# Sequence changes in a minibinder against a bacterial glycosyltransferase

The target is a bacterial glycosyltransferase family 1 protein.

Target sequence: MRILQLIYETPESPFGFGGAGVRAYEIYRRLKKRHDITFLALKYRDVRDGQHDGLQHTFVGIESKSLSWSVLCYTVKAAKFVRRHGDAFDIIIENFLPATPFFSRFLTKTPVVLQVQGIMERHSLKKFSLFYSFPLFLVEQFYPLLYRKFIFVSPVTKEKVLAKVKGAVALCPVIPNGINDELLDVPAEDDNYILFLSRIDIYTKGLDLLVRAFEKLNEEFADIDLVLAGYEFDPFDALVSKLSPAVKRRVRYAGFVAGQEKVRLLSRAKFFVLPSRHESSPISILEAAACGKPVLVSDIPELQFVEENGFGLCFRSGSVDDLAEKMELLIEDPSQRQRMGGSGKNFAKNFSWDTIALQFEDALRSVVASPR

Starting binder sequence: MSEEKYKRAENRMRLLYNLKLIKRLLANLPEHEERIRQFKEKVKKLVKKFGLPPELEEIYKEVMSDKRV

Predicted structure:
């Protein structure tokens, strides 16, 4: 098939490269063996159109340091590209972002599938100024109504979106994110630290809950450290400023980690913790599971699969006391940690990028074969 | 995209975000002197092992040549 992927993220972009970009590259570097893949990506300084490992890249937009301005121009020029050239493709994948409403379904006869990785709902109104947030909130509410064919990354996101889309939905498979299979082969160790691995976003990731729960732990666990890793969205110093000096020495920040450093932190942790108030489909949970690590998460719907599949525990979202209790349960029971680690590895085997790419390919074949 | 190009993108992000962190901490001396030393050492090891991307040369020079730490 000739596949057009609308994606603004690329590995070398000055604006960053996140989970949506990682997913696209992991899937399409596998599919390029059987399909012609074209990325329609956001233009930035000194980038040129061309092929890289059988993946054609076409960059559109303007060369700007402003992300908002670049994304706006990208959206307009990518929509023009789809109108002019979209019929040359067998299928178009549009990643749903409120900031990039391409309306691509109406611009071409080619089948368009809307890929939805997550939705912010009212959280965008809390995190950003109302001037930027309100138009994006409206797009998030109404734009999916324009589509009948979807790919969802999580079951919870599917349920939320389909509750709004009351019309005839032709296709709506759930195709989750994957993990690197190499993680399954890394020997697990059990060192004296608890690991958090995500951006340092105090409210959204529940880091305020975590450090308060860690401070409440029994003195007999004083040799256990808390390690935080990820890029500093909020200042780490603000997080730990009110901790006692003794506890503050036990909370370590590793900075941004990736590659072998990330693998070493995951594989050696006592357990992994992600106490988020809001999540869509966090890859780090699957990575921790693949490394054979127990996972402690909040009981929000997006994360309940951890406990349901036997590789971790849920705590009541927002509860410092319940989080501390669950942390102590995991600290005190090495046999439970080992059982959860084994269950996590077995669960993670189903999420190799090879398996996910085949599911994605089958979904695309179904979209093309569908009446319309 | 090749696996090697993907790994280069990961290492670029490690350098960029840790350099930005050092820059923020330098603005608040002396409170962060030990952390700045820690992350400067991490950046040095990364550059030795993987090289310094040209687009990061300016921020690297700015941050790593600051003699206050």
């Amino acid at each position: 098939m000739r596949i057009l992927q609308l994606i603004y993220e690329t590995p070398e972009s000055p604006f960053g490269f996140g989970g949506a970009g990682v997913r696209a590259y992991e899937i399409y570097r596998r599919l390029k063996k059987r399909h012609d893949i074209t990325f329609l990506a956001l233009k930035y300084r000194d980038v040129r159109d061309g092929q890289h490992d059988g993946l054609q890249h076409t960059f559109v937009g303007i060369e700007s340091k402003s992300l908002s301005w670049s994304v706006l121009c990208y959206t307009v020029k990518a929509a023009k590209f789809v109108r002019r050239h979209g019929d040359a493709f067998d299928i178009i994948i549009e990643n749903f972002l409120p900031a990039t409403p391409f309306f691509s379904r109406f611009l071409t006869k080619t089948p368009v599938v809307l890929q939805v990785q997550g939705i912010m709902e009212r959280h965008s109104l809390k995190k950003f100024s109302l001037f930027y947030s309100f138009p994006l909130f409206l797009v998030e509410q109404f734009y999916p109504l324009l589509y009948r064919k979807f790919i969802f990354v999580s079951p919870v996101t599917k349920e939320k979106v389909l509750a709004k889309v009351k019309g005839a939905v032709a296709l709506c498979p759930v195709i989750p994110n994957g993990i690197n299979d190499e993680l399954l082969d890394v020997p697990a160790e059990d060192d004296n630290y608890i690991l958090f691995l995500s951006r340092i976003d105090i409210y959204t990731k529940g880091l305020d809950l975590l450090v308060r729960a860690f401070e409440k732990l029994n003195e007999e666990f004083a040799d256990i450290d808390l390690v935080l890793a990820g890029y500093e969205f909020d200042p780490f110093d603000a997080l730990v400023s009110k901790l006692s000096p003794a506890v503050k020495r036990r909370v370590r920040y590793a900075g941004f980690v990736a590659g072998q450093e990330k693998v070493r932190l995951l594989s050696r942790a006592k357990f992994f913790v992600l106490p988020s108030r809001h999540e869509s489909s966090p890859i780090s949970i699957l990575e921790a599971a693949a490394c054979g690590k127990p996972v402690l998460v909040s009981d929000i719907p997006e994360l309940q699969f951890v406990e349901e599949n036997g590789f971790g525990l849920c705590f009541r979202s927002g509860s410092v006391d319940d989080l501390a209790e669950k942390m102590e349960l995991l600290i005190e029971d090495p046999s439970q940690r080992q059982r959860m680690g084994g269950s996590g590895k077995n669960f993670a085997k189903n999420f190799s990028w090879d398996t996910i790419a085949l599911q994605f390919e089958d979904a695309l074949r179904s979209v093309v074969a569908s009446p319309r | 995209m090749s696996e090697e190009k993907y790994k280069r993108a990961e290492n670029r992000m490690r350098l960029l975000y840790n350099l930005k962190l050092i820059k923020r901490l330098l603005a608040n001396l002396p409170e962060h002197e030990e952390r700045i030393r820690q992350f400067k050492e991490k950046v040095k090891k990364l550059v030795k092992k993987f090289g310094l991307p040209p687009e990061l040369e300016e921020i690297y020079k700015e941050v790593m040549s600051d003699k206050r730490v």

All structures and all effects of sequence changes are computed predictions rather than measurements.

## 1. Lys42Phe

The Lys42Phe substitution greatly reduces predicted affinity relative to the starting binder, which remains the template, the best design so far. Binder Lys42, in helix 2, forms a salt bridge with target Glu261 and hydrogen-bonds to the backbone of target Ala254 and Phe256. With phenylalanine, the binder cannot be placed reliably. An aromatic ring offers neither a charge nor a hydrogen-bond donor, so the change probably removes a polar anchor.

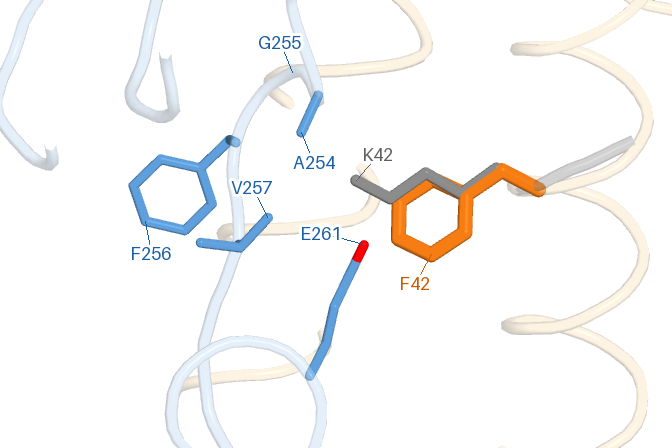
Lys42Phe, overlaid on the template's pose, with the old side chain in gray, the new one in orange and target residues, including Ala254, Phe256 and Glu261, in blue. Throughout, dashed lines are the polar contacts of just the one model drawn; the text counts only contacts that most of the models share.

## 2. Arg24Leu

With Arg24Leu, the predicted affinity of the binder for the target falls sharply, and the template is kept. In helix 1 of the binder, Arg24 forms salt bridges with target Glu232 and Asp237. The leucine design yields no dependable model of the complex. Shorter and uncharged, leucine presumably leaves this acidic patch without a partner.

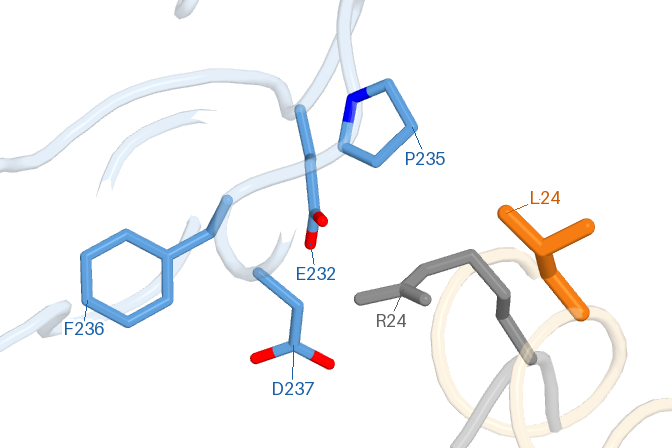
Arg24Leu beside target Glu232, Pro235, Phe236 and Asp237.

## 3. Tyr6Val + Leu16Phe

Tyr6Val + Leu16Phe is predicted to render the binder more potent than the template at binding the target, and both changes are carried forward. Both lie in helix 1. Tyr6 only grazes target Val22 and Glu26, while Val6 makes no consistent contact in this design, and neither does the old or new residue at position 16. Elsewhere, binder Lys5 gains a salt bridge with target Asp53. The contacts at the changed positions do not explain the gain, and neither change can be credited alone.

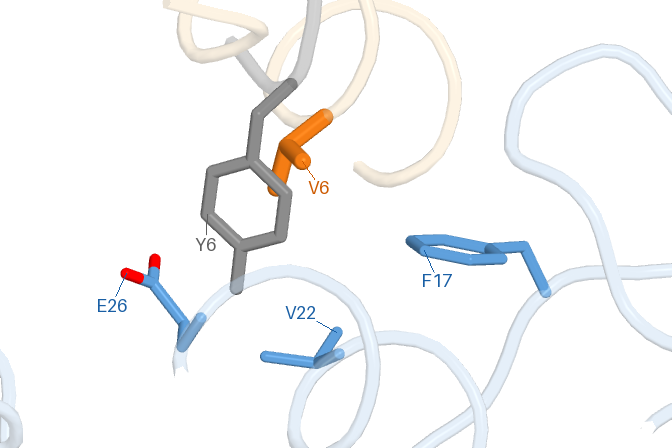
Tyr6Val with target Phe17, Val22 and Glu26.

## 4. Met13Phe

The Met13Phe design is predicted to bind the target worse and is set aside. Met13, in helix 1, rests against target Phe256. Phenylalanine keeps that contact and also reaches target Pro11, Gly16 and Phe17, but the salt bridge from binder Lys5 to target Asp53 disappears. The rigid ring may fit among these target loops less easily than flexible methionine, despite touching more of them.

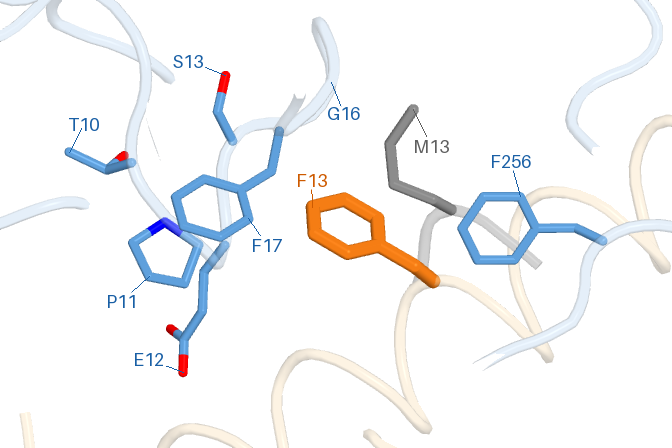
Met13Phe among target residues including Pro11, Gly16, Phe17 and Phe256.

## 5. Lys42Glu

Lys42Glu can be regarded as a severe downgrade to predicted binding, so the template stands. Where lysine links helix 2 to target Glu261 and the backbone of Ala254 and Phe256, glutamate leaves the binder's placement uncertain. A carboxylate cannot donate hydrogen bonds to backbone carbonyls, and it is likely to be repelled by Glu261.

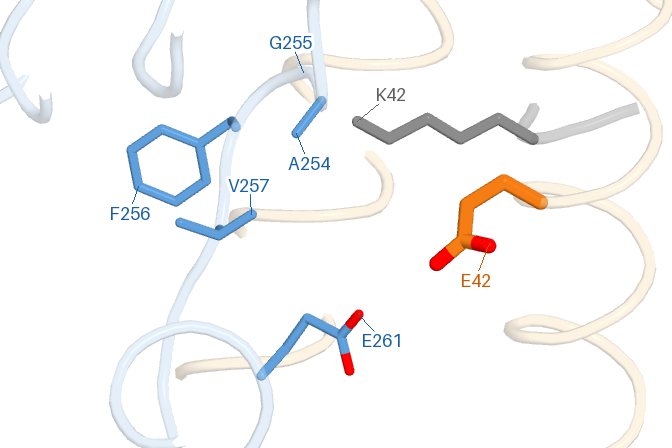
Lys42Glu beside target Ala254 to Val257 and Glu261.

## 6. Lys5Leu

Following Lys5Leu, the target is expected to be bound better than by the template, which this design replaces. Lys5, early in helix 1, lies against target Asp53 and forms a salt bridge with it. Leucine gives up the charge pairing, stays in contact with Asp53 and adds contact with target Tyr25. The salt bridge thus seems dispensable, although the benefit could come from removing lysine rather than from leucine's own packing.

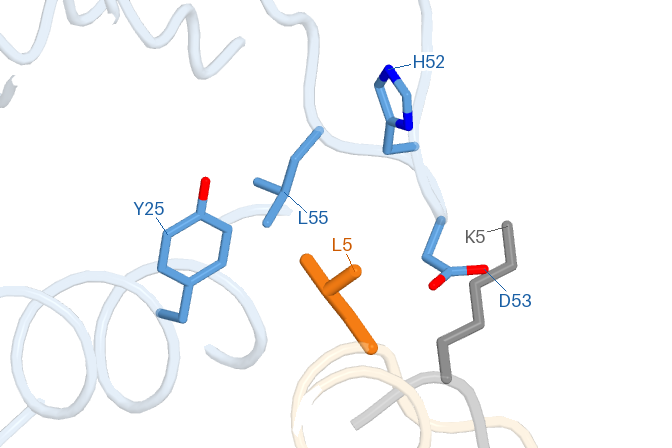
Lys5Leu with target Tyr25, His52, Asp53 and Leu55, the earlier binder overlaid on the new pose.

## 7. Lys7Met + Glu10Arg

The Lys7Met + Glu10Arg double substitution reduces computed affinity for the target and is not retained. In helix 1, Lys7 has no persistent partner, whereas Met7 touches target Gly259. Arg10 preserves the contact of Glu10 with target Ala258 and adds a hydrogen bond to the backbone of target Phe17. Binder Glu3 also gains a salt bridge with target Arg29. These added contacts do not account for the decline, which could stem from either change.

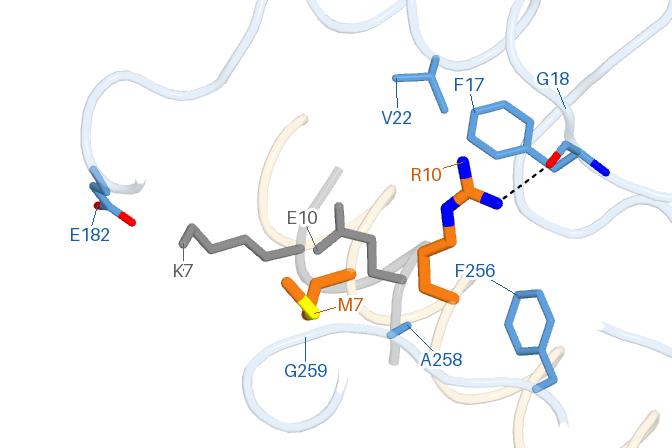
Lys7Met + Glu10Arg with target residues including Phe17, Glu182, Ala258 and Gly259.

## 8. Glu4Asp + Arg14Gln

With Glu4Asp + Arg14Gln, the modelled affinity rises, and this design becomes the template. In the binder's N-terminal loop, Glu4 only brushes target Asp53, whereas Asp4 forms a salt bridge with target Arg29, albeit near the like charge of target Glu26. In helix 1, Gln14 retains the packing of Arg14 against target Phe256 and Ala258 but loses its salt bridge with Glu261. A positive charge at position 14 therefore appears unnecessary, although the effects of the two changes cannot be separated.

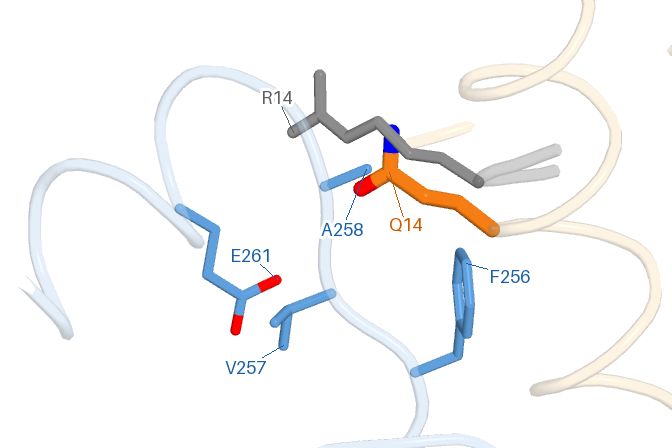
Arg14Gln beside target Phe256, Val257, Ala258 and Glu261.

## 9. Arg24Glu

Arg24Glu is predicted to render the binder far less potent at binding the target, and arginine stays. Arg24 pairs with target Glu232 and Asp237 and lies against Pro235, while glutamate brings a negative charge close to Glu232. New contacts appear between binder Gln14 and target Val257, binder Lys20 and target Tyr231, and binder Arg35 and target Glu232, but they do not compensate. Together with Arg24Leu, this suggests that the patch calls for a positive side chain at position 24.

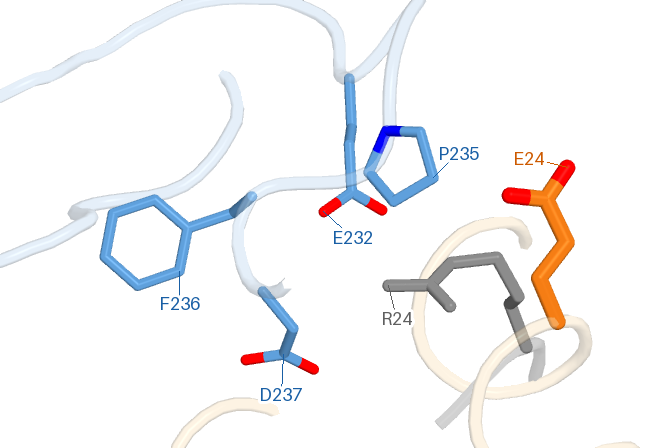
Arg24Glu beside target Glu232, Pro235, Phe236 and Asp237.

## 10. Glu3Phe

The Glu3Phe design is predicted to bind about as well as the template, which is kept. Glu3, in the N-terminal loop, has only marginal contact with target Asp53, while phenylalanine lies against target Tyr25, Arg29, Asp53 and Leu55. Binder Asp4 is no longer close to target Glu26, but binder Arg8 loses a salt bridge with Asp53. These effects may cancel, or packing so near the chain's end may count for little.

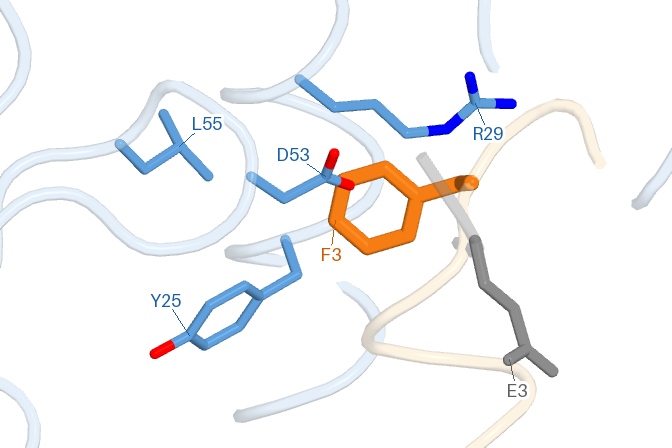
Glu3Phe with target Tyr25, Arg29, Asp53 and Leu55, the earlier binder overlaid on the new pose.

## 11. Leu5Gly

Leu5Gly can be regarded as a neutral change for predicted binding, and the template keeps leucine. Leu5 contacts target Pro11, Tyr25 and Asp53, and its backbone hydrogen-bonds to Asp53. Glycine preserves only the hydrogen bond. The side chain's packing thus seems to contribute little, which supports the idea that the earlier gain at this position comes from losing lysine.

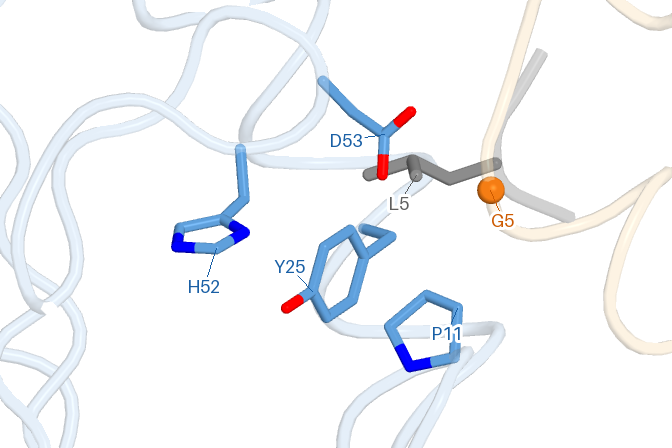
Leu5Gly with target Pro11, Tyr25, His52 and Asp53.

## 12. Arg35Tyr

Following Arg35Tyr, the target is expected to be bound more tightly, and the change enters the template. Arg35, in helix 2, leans on target Phe236. Tyrosine keeps this contact, adds packing against target Tyr253 and hydrogen-bonds to the backbone of target Val251 and Tyr253. Binder Leu21 now also reaches Phe236, although binder Glu31 sits near the like charge of target Asp237. Tyrosine probably suits the site because its ring meets aromatic neighbors while its hydroxyl satisfies exposed backbone groups.

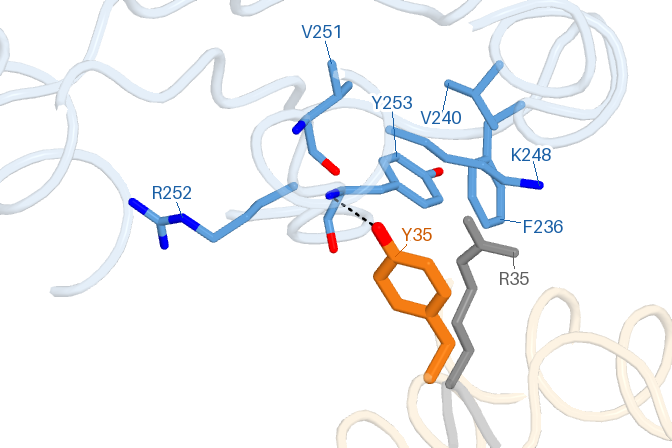
Arg35Tyr among target residues including Phe236, Val251, Arg252 and Tyr253.

## 13. Gln38Phe + Lys42Glu

The Gln38Phe + Lys42Glu double substitution reduces predicted affinity and is dropped. In helix 2, Gln38 skims target Tyr253, and Phe38 finds no lasting contact. Glu42 forfeits lysine's hydrogen bonds and salt bridge and sits near target Glu261, a likely source of repulsion. Binder Gln14 gains contact with target Val257, while binder Glu10 loses target Ala258. The penalty is smaller than for Lys42Glu alone, but the template differs too, so this cannot be attributed to Phe38.

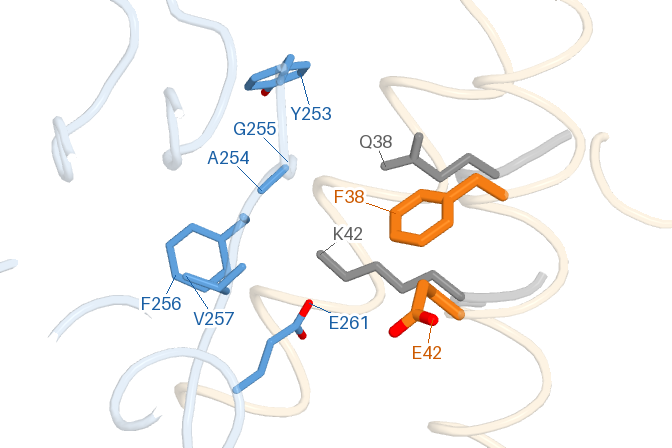
Gln38Phe + Lys42Glu beside target Tyr253 to Val257 and Glu261.

## 14. Lys42Pro

With Lys42Pro, the computed affinity falls, and lysine is retained. Proline has no stable contact to replace the bonds to target Ala254, Phe256 and Glu261, and it may also distort helix 2. Binder Asn18 gains packing against Phe256 and binder Gln38 a hydrogen bond to the backbone of target Tyr253, while binder Gln14 loses target Ala258. Every replacement tried for Lys42 lacks its ammonium group, the simplest shared explanation for the losses.

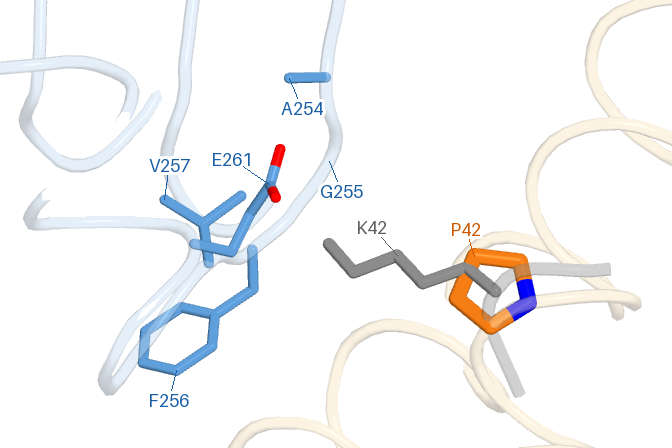
Lys42Pro beside target Ala254 to Val257 and Glu261.

## 15. Lys7Ala + Asn18Ile

Lys7Ala + Asn18Ile is predicted to make the binder much less potent at binding the target, and neither change is kept. In the template's helix 1, Lys7 forms a salt bridge with target Glu182, and Asn18 hydrogen-bonds to the backbone of target Phe256. The changed binder docks differently, with Ala7 against target Trp69 and Ile18 against target Pro101 and Phe103. One or both polar contacts may help specify the original orientation, which nonpolar side chains could not do in the same way.

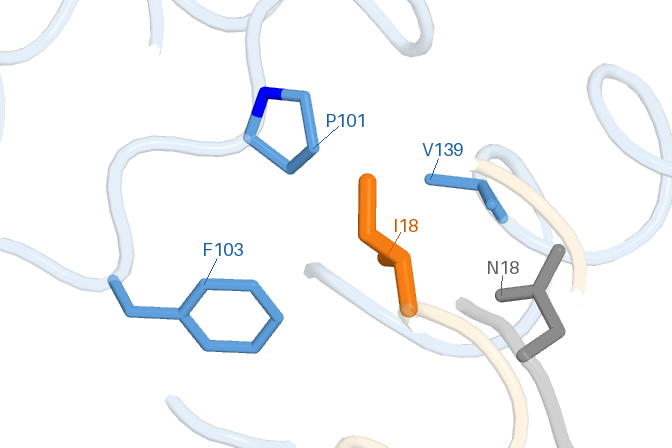
Asn18Ile with target Pro101, Phe103 and Val139, the earlier binder overlaid on the new pose.

## 16. Met13Ile + Arg24Ile

The Met13Ile + Arg24Ile design is predicted to bind far worse, leaving the template unchanged. Met13 nestles against target Phe17 and Phe256, and Arg24 engages target Glu232, Pro235 and Asp237. With isoleucine at both helix 1 positions, no reliable bound arrangement emerges. Loss of the arginine's charge would fit the other results at position 24, although Met13Ile may contribute.

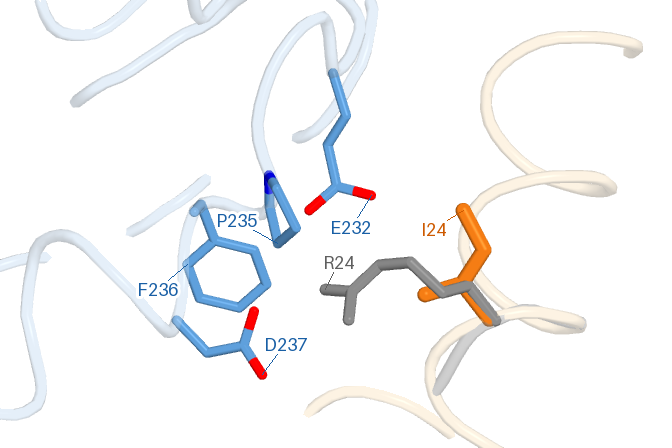
Arg24Ile, overlaid on the template's pose, with target Glu232, Pro235, Phe236 and Asp237.

## Final design and target preferences

The best design is design 12, which carries Glu4Asp + Lys5Leu + Tyr6Val + Arg14Gln + Leu16Phe + Arg35Tyr. Its predicted binding is far better than that of the starting binder, and its interface is modelled with confidence.

Final binder sequence: MSEDLVKRAENRMQLFYNLKLIKRLLANLPEHEEYIRQFKEKVKKLVKKFGLPPELEEIYKEVMSDKRV

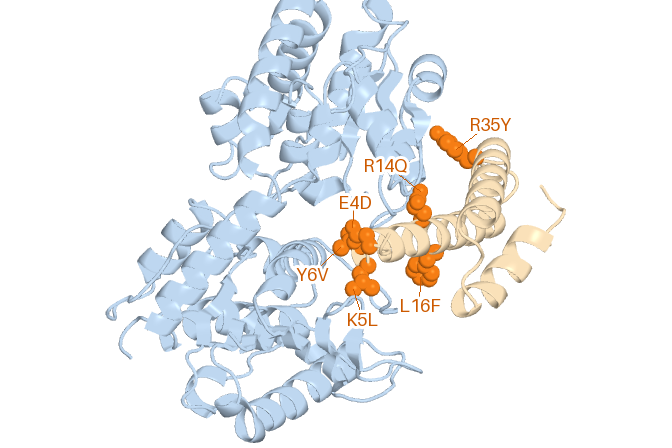
The final complex, with the target in pale blue, the binder in pale orange and side chains that differ from the start as orange spheres.

The predictions favor a binder anchored by positive side chains: arginine at position 24 for target Glu232 and Asp237, and lysine at position 42 for target Glu261 and the nearby backbone. They also favor tyrosine at position 35, combining aromatic packing with hydrogen bonds to the target backbone, and probably a polar residue such as asparagine at position 18, although that position is never changed alone. Binder Met13, Tyr17, Leu21 and Phe39 cover a largely aromatic surface that includes target Tyr231, Phe236, Tyr253 and Phe256. Of these binder positions only 13 is varied, and there methionine is preferred to phenylalanine.

Near the binder's N-terminus the predictions are more tolerant, accepting phenylalanine at position 3 and leucine or glycine at position 5. They disfavor nonpolar or acidic residues at positions 24 and 42 and the joint loss of polar side chains at positions 7 and 18, and they do not reliably reward a side chain merely for touching more of the target.